# Mutating a minibinder against a Verrucomicrobiota PIN-domain protein

Target, a predicted nucleic acid-binding protein with a PIN domain: MVYLDTNFLIDALVPGSSQEAQVLQWLTSGESLHVSTLVWGEFLCGPLSSAAEVLARSLFPMAEPLTRTDAEMAARLFNATGRRSKSFADCCIAAVAIRESAQLATSNRSDFLPMTGHGLSLA

Starting binder, 92 residues: SEARKYLREFKRELKRLAKKNKGDDQIEQFVLMYFMRLVKHDLSDDELFEFLAQFIEIMKELFRDSGISPEFLDSVAEPVRRFALKIIKERQ

Predicted complex (target, then binder):
């Protein structure tokens, strides 16, 4: 399982991008692609072409919701990684991936690297 | 052509995924993402519809050999058609 953060999802839907190639490689190796509801919401906040929206909705008919347990894990990650300003959304994204025993694909590895000591796996 | 190279690669990889008994959702994600790669080739509307037909024929051949139902095949083809139609509309 591979969970995508918002910026990685955006880039993966650009034809010819390295993220497109990486996604195809994961799919051919037997991984499945997933998004949390936080990532899904953030993705929809950007301007989207009709084609990109149709493709994304077809790729992700379901998004993994944030549970109370995920919010508690996100708080533990936040407190353990320095209580960084504006990092709580990232902690929530990481918590969902940890619960799902999944790798997280991100274009912003430095934002998530501190969490790898607390159960996060980066793809 | 480069597009024919991608169609051969698509057939090879889809056959490999079907042999691995991958879930229908994983196969659908692969088909959608691979079709997006073909779109980057700046195809005319007629060329895009021609590639859609070839794409669908490859899927039918490989899914028939692997025992996948025609209903699943149609469920994968519809999102691809819808995506292609949106691209054509956005060009206008």
């Amino acid at each position: 399982m591979v969970y995508l953060d918002t910026n990685f999802l955006i880039d993966a839907l650009v034809p010819g991008s390295s993220q497109e190639a990486q996604v195809l490689q994961w799919l051919t190796s037997g991984e499945s692609l997933h998004v949390s509801t936080l990532v899904w919401g953030e993705f929809l906040c950007g301007p989207l072409s009709s084609a990109a929206e149709v493709l994304a909705r077809s790729l992700f008919p379901m998004a993994e919701p944030l549970t109370r347990t995920d919010a508690e894990m996100a708080a533990r990650l936040f407190n353990a990684t320095g209580r960084r300003s504006k990092s709580f959304a990232d902690c929530c994204i990481a918590a969902v991936a940890i619960r799902e025993s999944a790798q997280l694909a991100t274009s912003n590895r430095s934002d998530f690297l501190p969490m790898t000591g607390h159960g996060l796996s980066l793809a | 052509s480069e597009a024919r190279k991608y169609l051969r690669e698509f057939k090879r990889e889809l056959k490999r995924l079907a042999k691995k008994n991958k879930g229908d959702d994983q196969i659908e994600q692969f088909v959608l993402m691979y079709f997006m790669r073909l779109v980057k080739h700046d195809l005319s509307d007629d060329e895009l519809f021609e590639f859609l037909a070839q794409f669908i024929e490859i899927m039918k051949e490989l899914f028939r050999d692997s025992g996948i139902s025609p209903e699943f095949l149609d469920s994968v083809a519809e999102p691809v058609r819808r995506f292609a139609l949106k691209i054509i509309k956005e060009r206008q």

The target site is a hydrophobic patch around Leu13, Val23, Leu24, Leu27, Leu55 and Leu59, bordered by loops. Binder helix 2 lies across it, with helix 1 beside target Thr28 and helix 4 near target Ser50 to Ser58. All structures and binding effects here are computed estimates awaiting experimental confirmation. Each mutant is compared with the parent, the best design so far.

## Serine in place of Arg16

Carrying serine in place of Arg16, the binder probably binds no differently from the parent. The helix 1 arginine hydrogen-bonds to the backbone of target Thr28, while serine makes no lasting contact, so this bond seems dispensable. Arg16 stays.

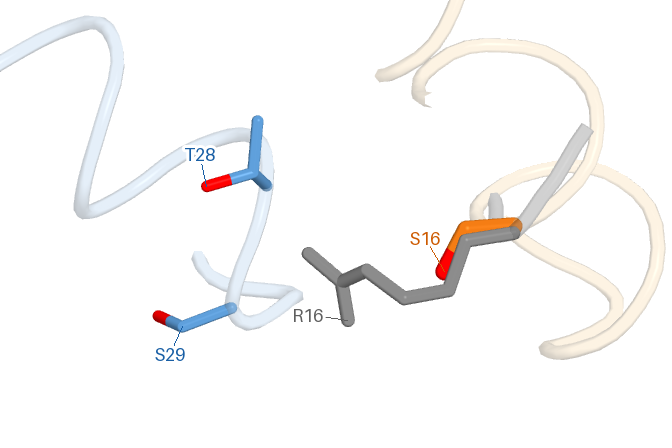
Serine in place of Arg16 near target Thr28 and Ser29, with the old side chain gray, the new orange and target residues blue. Only one of the repeated predictions is pictured each time, with dashes for its possible hydrogen bonds; only those that persist from model to model count as bonds in the text.

## Mutations at 22, 26, 34 and 86

Serine in place of Lys22, lysine in place of Gln26, phenylalanine in place of Tyr34 and arginine in place of Lys86 render predicted binding far weaker. The original residues meet target Gly30, Ser32, Leu24 and the Ser50 region. The mutant cannot be placed reliably on the target, leaving the cause unresolved.

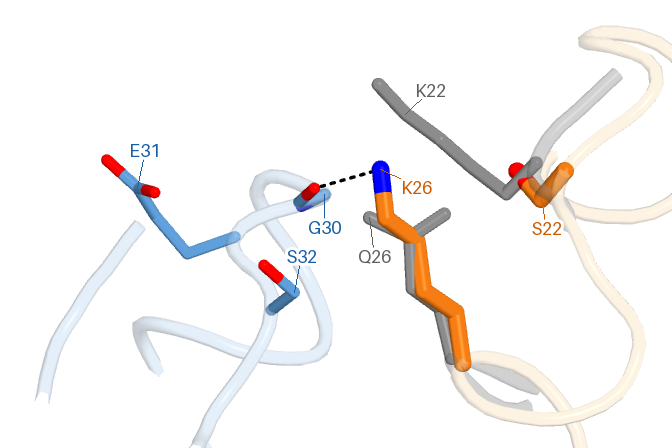
Lysine in place of Gln26 and serine in place of Lys22, near target Gly30, Glu31 and Ser32.

## Mutations at 13, 32, 83 and 90

The next entry has glutamine in place of Glu13, valine in place of Leu32, arginine in place of Phe83 and aspartate in place of Glu90. Predicted verdict: a severely impaired binder. No dependable binding arrangement emerges. Binder Leu32 and Phe83 both cover target Leu55 in the parent, so shrinking one and charging the other may be costly, though neither is tested alone.

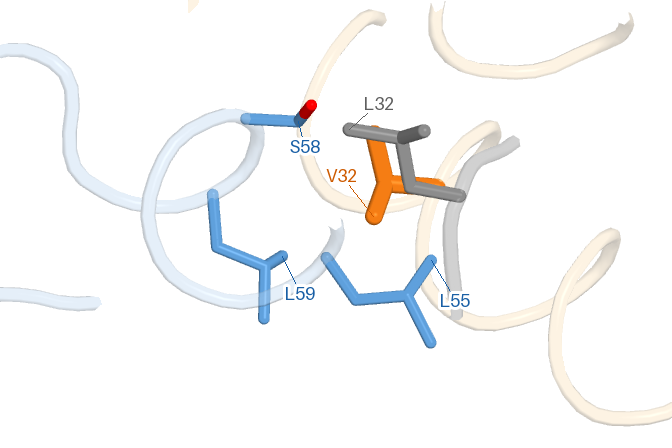
Valine in place of Leu32, near target Leu55, Ser58 and Leu59.

## Arginine in place of Asp25

The mutant with arginine in place of Asp25 is a stronger predicted binder than the parent. The helix 2 aspartate has no persistent contact, whereas arginine grazes target Ser32 to His34 and Leu59 to Met62. Its longer reach may help, even though binder Gln26 loses its bond to the target Gly30 backbone. This mutant becomes the parent.

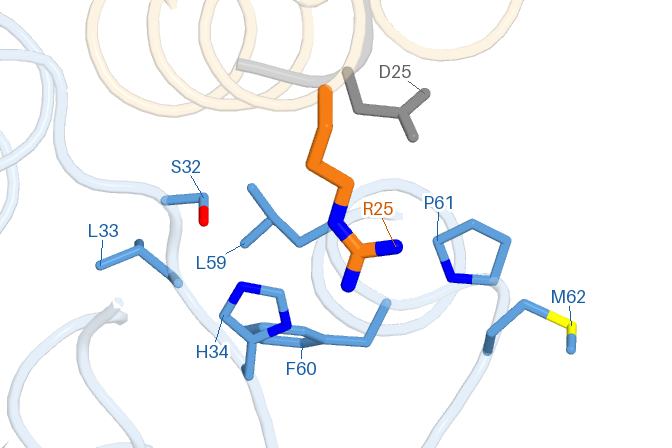
Arginine in place of Asp25, near target Ser32 to His34 and Leu59 to Met62.

## Aspartate in place of Glu90

With aspartate in place of Glu90, the binder is probably about as strong as the parent. The helix 4 glutamate hydrogen-bonds to the backbone of target Ser50 and Ala51. The shorter aspartate only brushes target Ser49 and Ala51, suggesting those bonds add little. Glu90 stays.

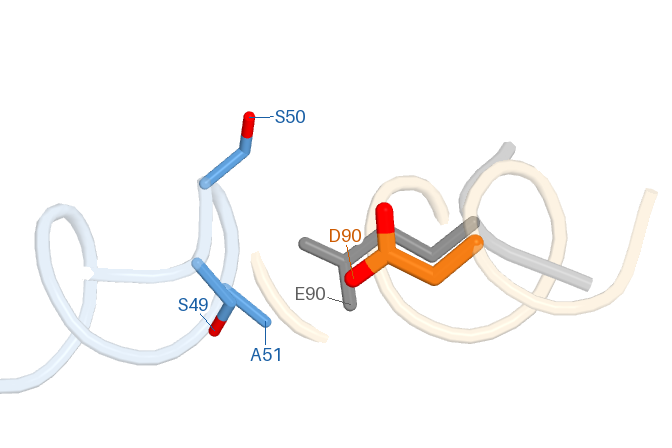
Aspartate in place of Glu90, near target Ser49, Ser50 and Ala51.

## Tyrosine in place of Met33

Tyrosine in place of Met33 lowers predicted binding potency. Methionine nestles among target Val23, Leu24, Leu27 and Leu59. Tyrosine bonds to the target Ala12 backbone and reaches Glu20 but gives up Leu24, and binder Leu32 loses target Leu55. The rigid ring probably fits less well than the flexible chain.

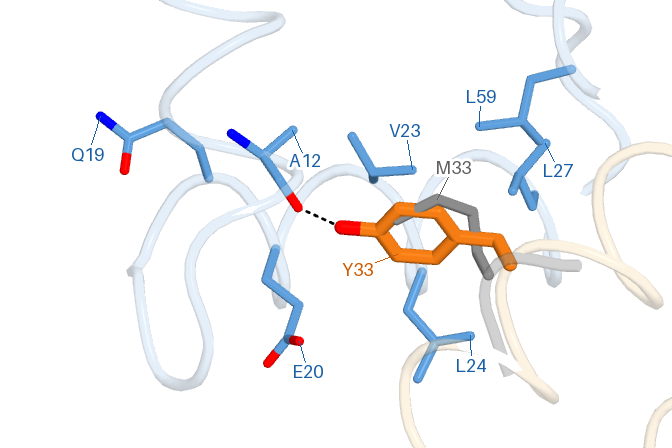
Tyrosine in place of Met33, among target Ala12, Glu20, Val23, Leu24, Leu27 and Leu59.

## Methionine in place of Gln29

Next comes methionine in place of Gln29. Computed verdict: a greatly impaired binder. Both side chains rest against target Leu27, Leu33 and Leu59, but only glutamine hydrogen-bonds to the backbone of the latter two. Methionine's added contact with target Phe60 apparently cannot compensate for leaving those backbone groups without their partner.

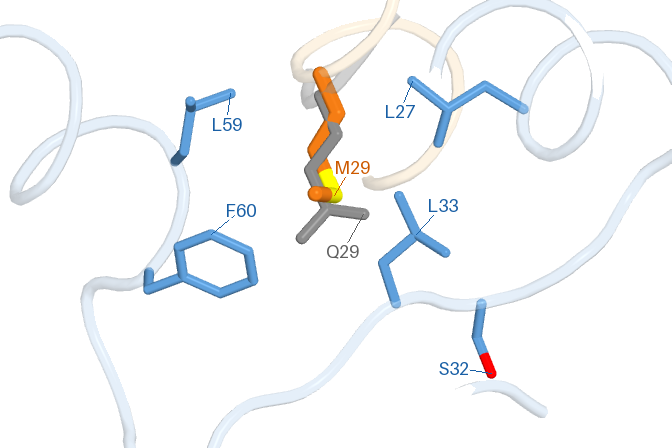
Methionine in place of Gln29, near target Leu27, Leu33, Leu59 and Phe60.

## Tyrosine in place of Glu90

The mutant with tyrosine in place of Glu90 is expected to bind more weakly than the parent. The ring leans on target Ser50 without the backbone bonds. Since aspartate also lacks them at no apparent cost, bulk is the likelier problem: binder Phe30, Leu32 and Phe83 lose target Leu24, Leu55 and Ala51, respectively.

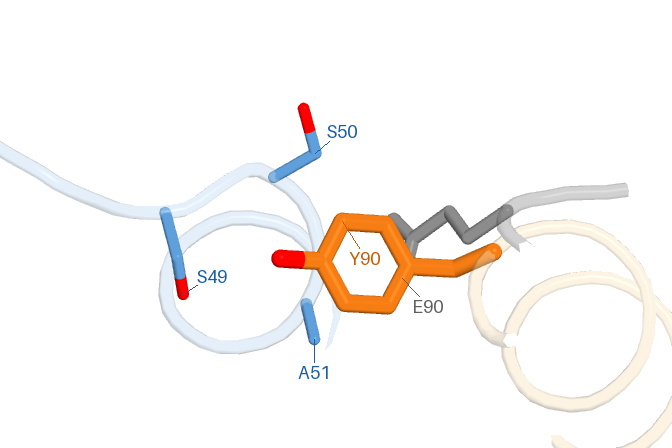
Tyrosine in place of Glu90 near target Ser49 to Ala51, with the old binder overlaid on the new pose.

## Threonine in place of Gln26

Carrying threonine in place of Gln26, the binder is probably stronger than the parent. Glutamine lies against target loop residues Gly30 and Glu31, while the compact threonine meets hydrophobic Leu27. Binder Arg16 gains a bond to target Thr28 and binder Lys20 reaches target Ser29, although other contacts lapse. Helix 2 may be seating better. Thr26 is carried forward.

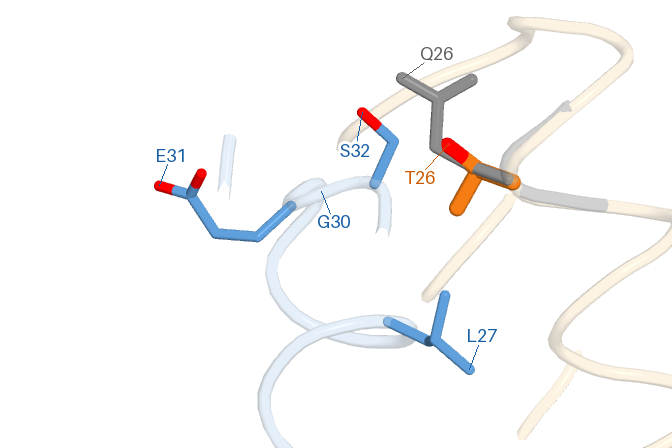
Threonine in place of Gln26, near target Leu27 and Gly30 to Ser32.

## Mutations at 25, 30, 36 and 83

Valine in place of Arg25, leucine in place of Phe30, alanine in place of Met36 and tyrosine in place of Phe83 sharply reduce predicted potency. Position 25 loses its hold on target His34 and the Leu33 backbone, and position 30 loses target Leu24. Alanine keeps only target Leu55 from a patch including Leu13, Pro15 and Glu20. Tyrosine retains the old contacts, so the smaller side chains are the likelier causes.

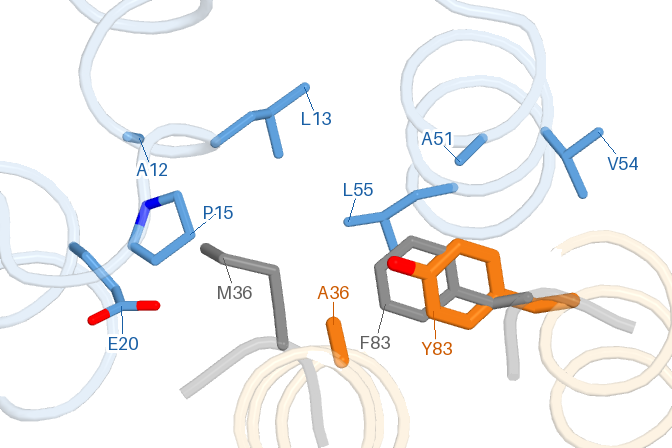
Alanine in place of Met36 and tyrosine in place of Phe83, near target Leu13, Pro15, Glu20, Ala51 and Leu55.

## Mutations at 30, 33, 40 and 82

This entry has leucine in place of Phe30, valine in place of Met33, valine in place of Lys40 and threonine in place of Arg82. Predicted verdict: a much poorer binder. Position 30 loses target Leu24 and Thr28, and position 33 loses target Glu20 and Leu59. Positions 40 and 82 still meet target Pro15 and Val54. Thinner central packing is a plausible cause, but no mutation is isolated.

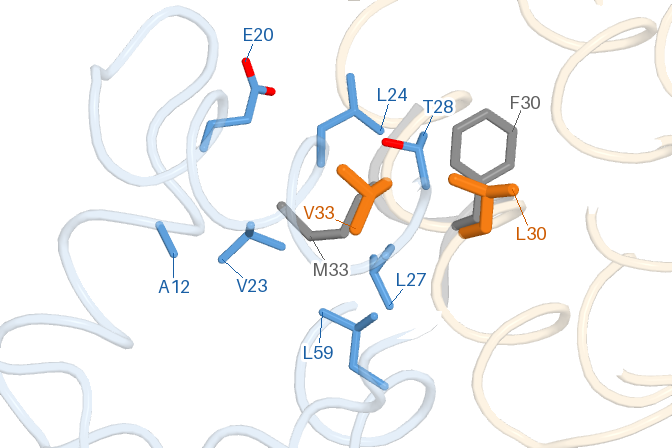
Valine in place of Met33 and leucine in place of Phe30, near target Val23, Leu24, Leu27, Thr28 and Leu59.

## Threonine in place of Arg25

The mutant with threonine in place of Arg25 is a weaker predicted binder than the parent. Arginine bonds to the target Leu33 backbone and lies against His34, while threonine merely skims target Ser32. Like the original aspartate, it seems too short to bridge the gap.

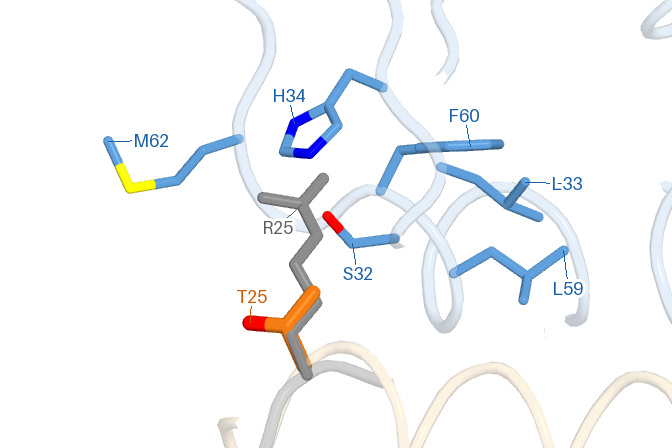
Threonine in place of Arg25, near target Ser32, Leu33 and His34.

## Lysine in place of Arg37

With lysine in place of Arg37, the binder probably outperforms the parent. Both positively charged helix 2 side chains rest on target Leu24, and the contacts do not explain the gain. Lys37 is kept.

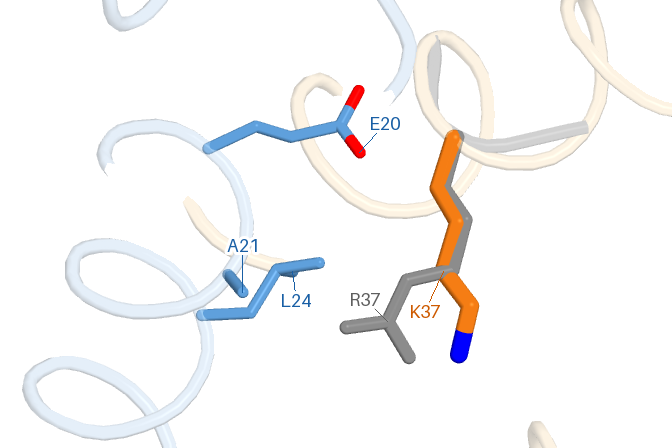
Lysine in place of Arg37, near target Glu20, Ala21 and Leu24.

## Alanine in place of Lys86

Alanine in place of Lys86 leaves predicted potency essentially unchanged. The hydrogen bond to target Ser50 disappears, but contact with target Ala51 and Val54 remains. A methyl group appears sufficient at this helix 4 position. The parent stands.

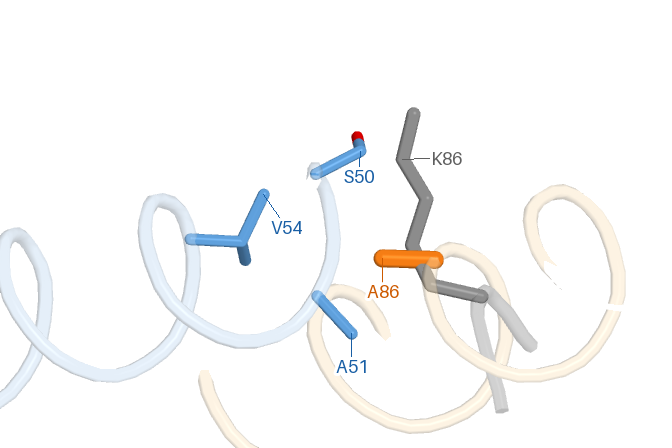
Alanine in place of Lys86, near target Ser50, Ala51 and Val54.

## Mutations at 36, 46, 83 and 86

Here the binder has phenylalanine in place of Met36, glutamate in place of Asp46, tyrosine in place of Phe83 and alanine in place of Lys86. Computed verdict: an improved binder. Phenylalanine keeps methionine's contacts and adds target Val14, and binder Met33 gains target Leu13. Tyr83 still covers target Ala51 and Leu55, Ala86 behaves as before, and position 46 stays off the interface. Fuller hydrophobic packing may explain the gain, but credit belongs to the set, which is carried forward.

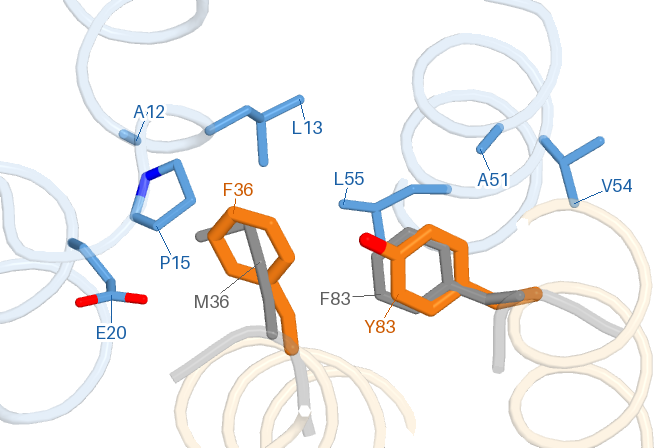
Phenylalanine in place of Met36 and tyrosine in place of Phe83, near target Leu13, Pro15, Glu20, Ala51 and Leu55.

## Glutamine in place of Glu90

The mutant with glutamine in place of Glu90 is predicted to match the parent. It keeps the hydrogen bonds to target Ser49 and the Ala51 backbone and adds one to the Ser50 backbone. The negative charge seems unnecessary. Glu90 stays.

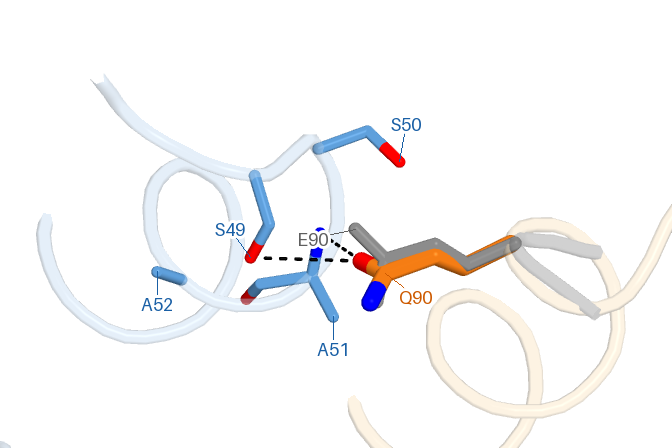
Glutamine in place of Glu90, near target Ser49 to Ala52.

## The final design and what the target wants

The best design carries Arg25, Thr26, Phe36, Lys37, Glu46, Tyr83 and Ala86, and has a confidently modelled interface and far better predicted binding than the start.

Final binder: SEARKYLREFKRELKRLAKKNKGDRTIEQFVLMYFFKLVKHDLSDEELFEFLAQFIEIMKELFRDSGISPEFLDSVAEPVRRYALAIIKERQ

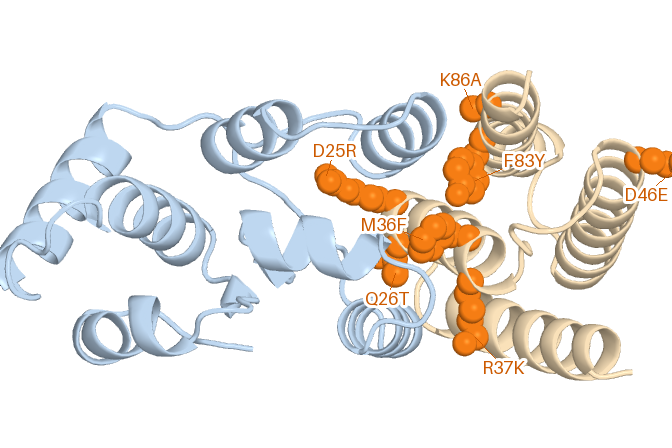
The final complex, with target pale blue, binder pale orange and side chains that differ from the start as orange spheres.

The predictions favor a well-filled hydrophobic face on binder helix 2, with Phe30, Leu32, Met33 and Phe36 covering the target's leucine patch, and an aromatic residue at 83 beside target Leu55. Support for 30, 32, 36 and 83 comes from contacts and combined mutants only. Binder Gln29 appears essential as a polar partner for the backbone of target Leu33 and Leu59. Nearby, the preferences are a long arginine at 25, a compact threonine at 26 and lysine at 37.

The binder's edges look more forgiving, accepting serine at 16, alanine at 86, and aspartate or glutamine at 90. The predictions argue against tyrosine at 33 or 90, a short side chain at 25, shrinking several central residues together, and trading Gln29's hydrogen bonds for hydrophobic contact.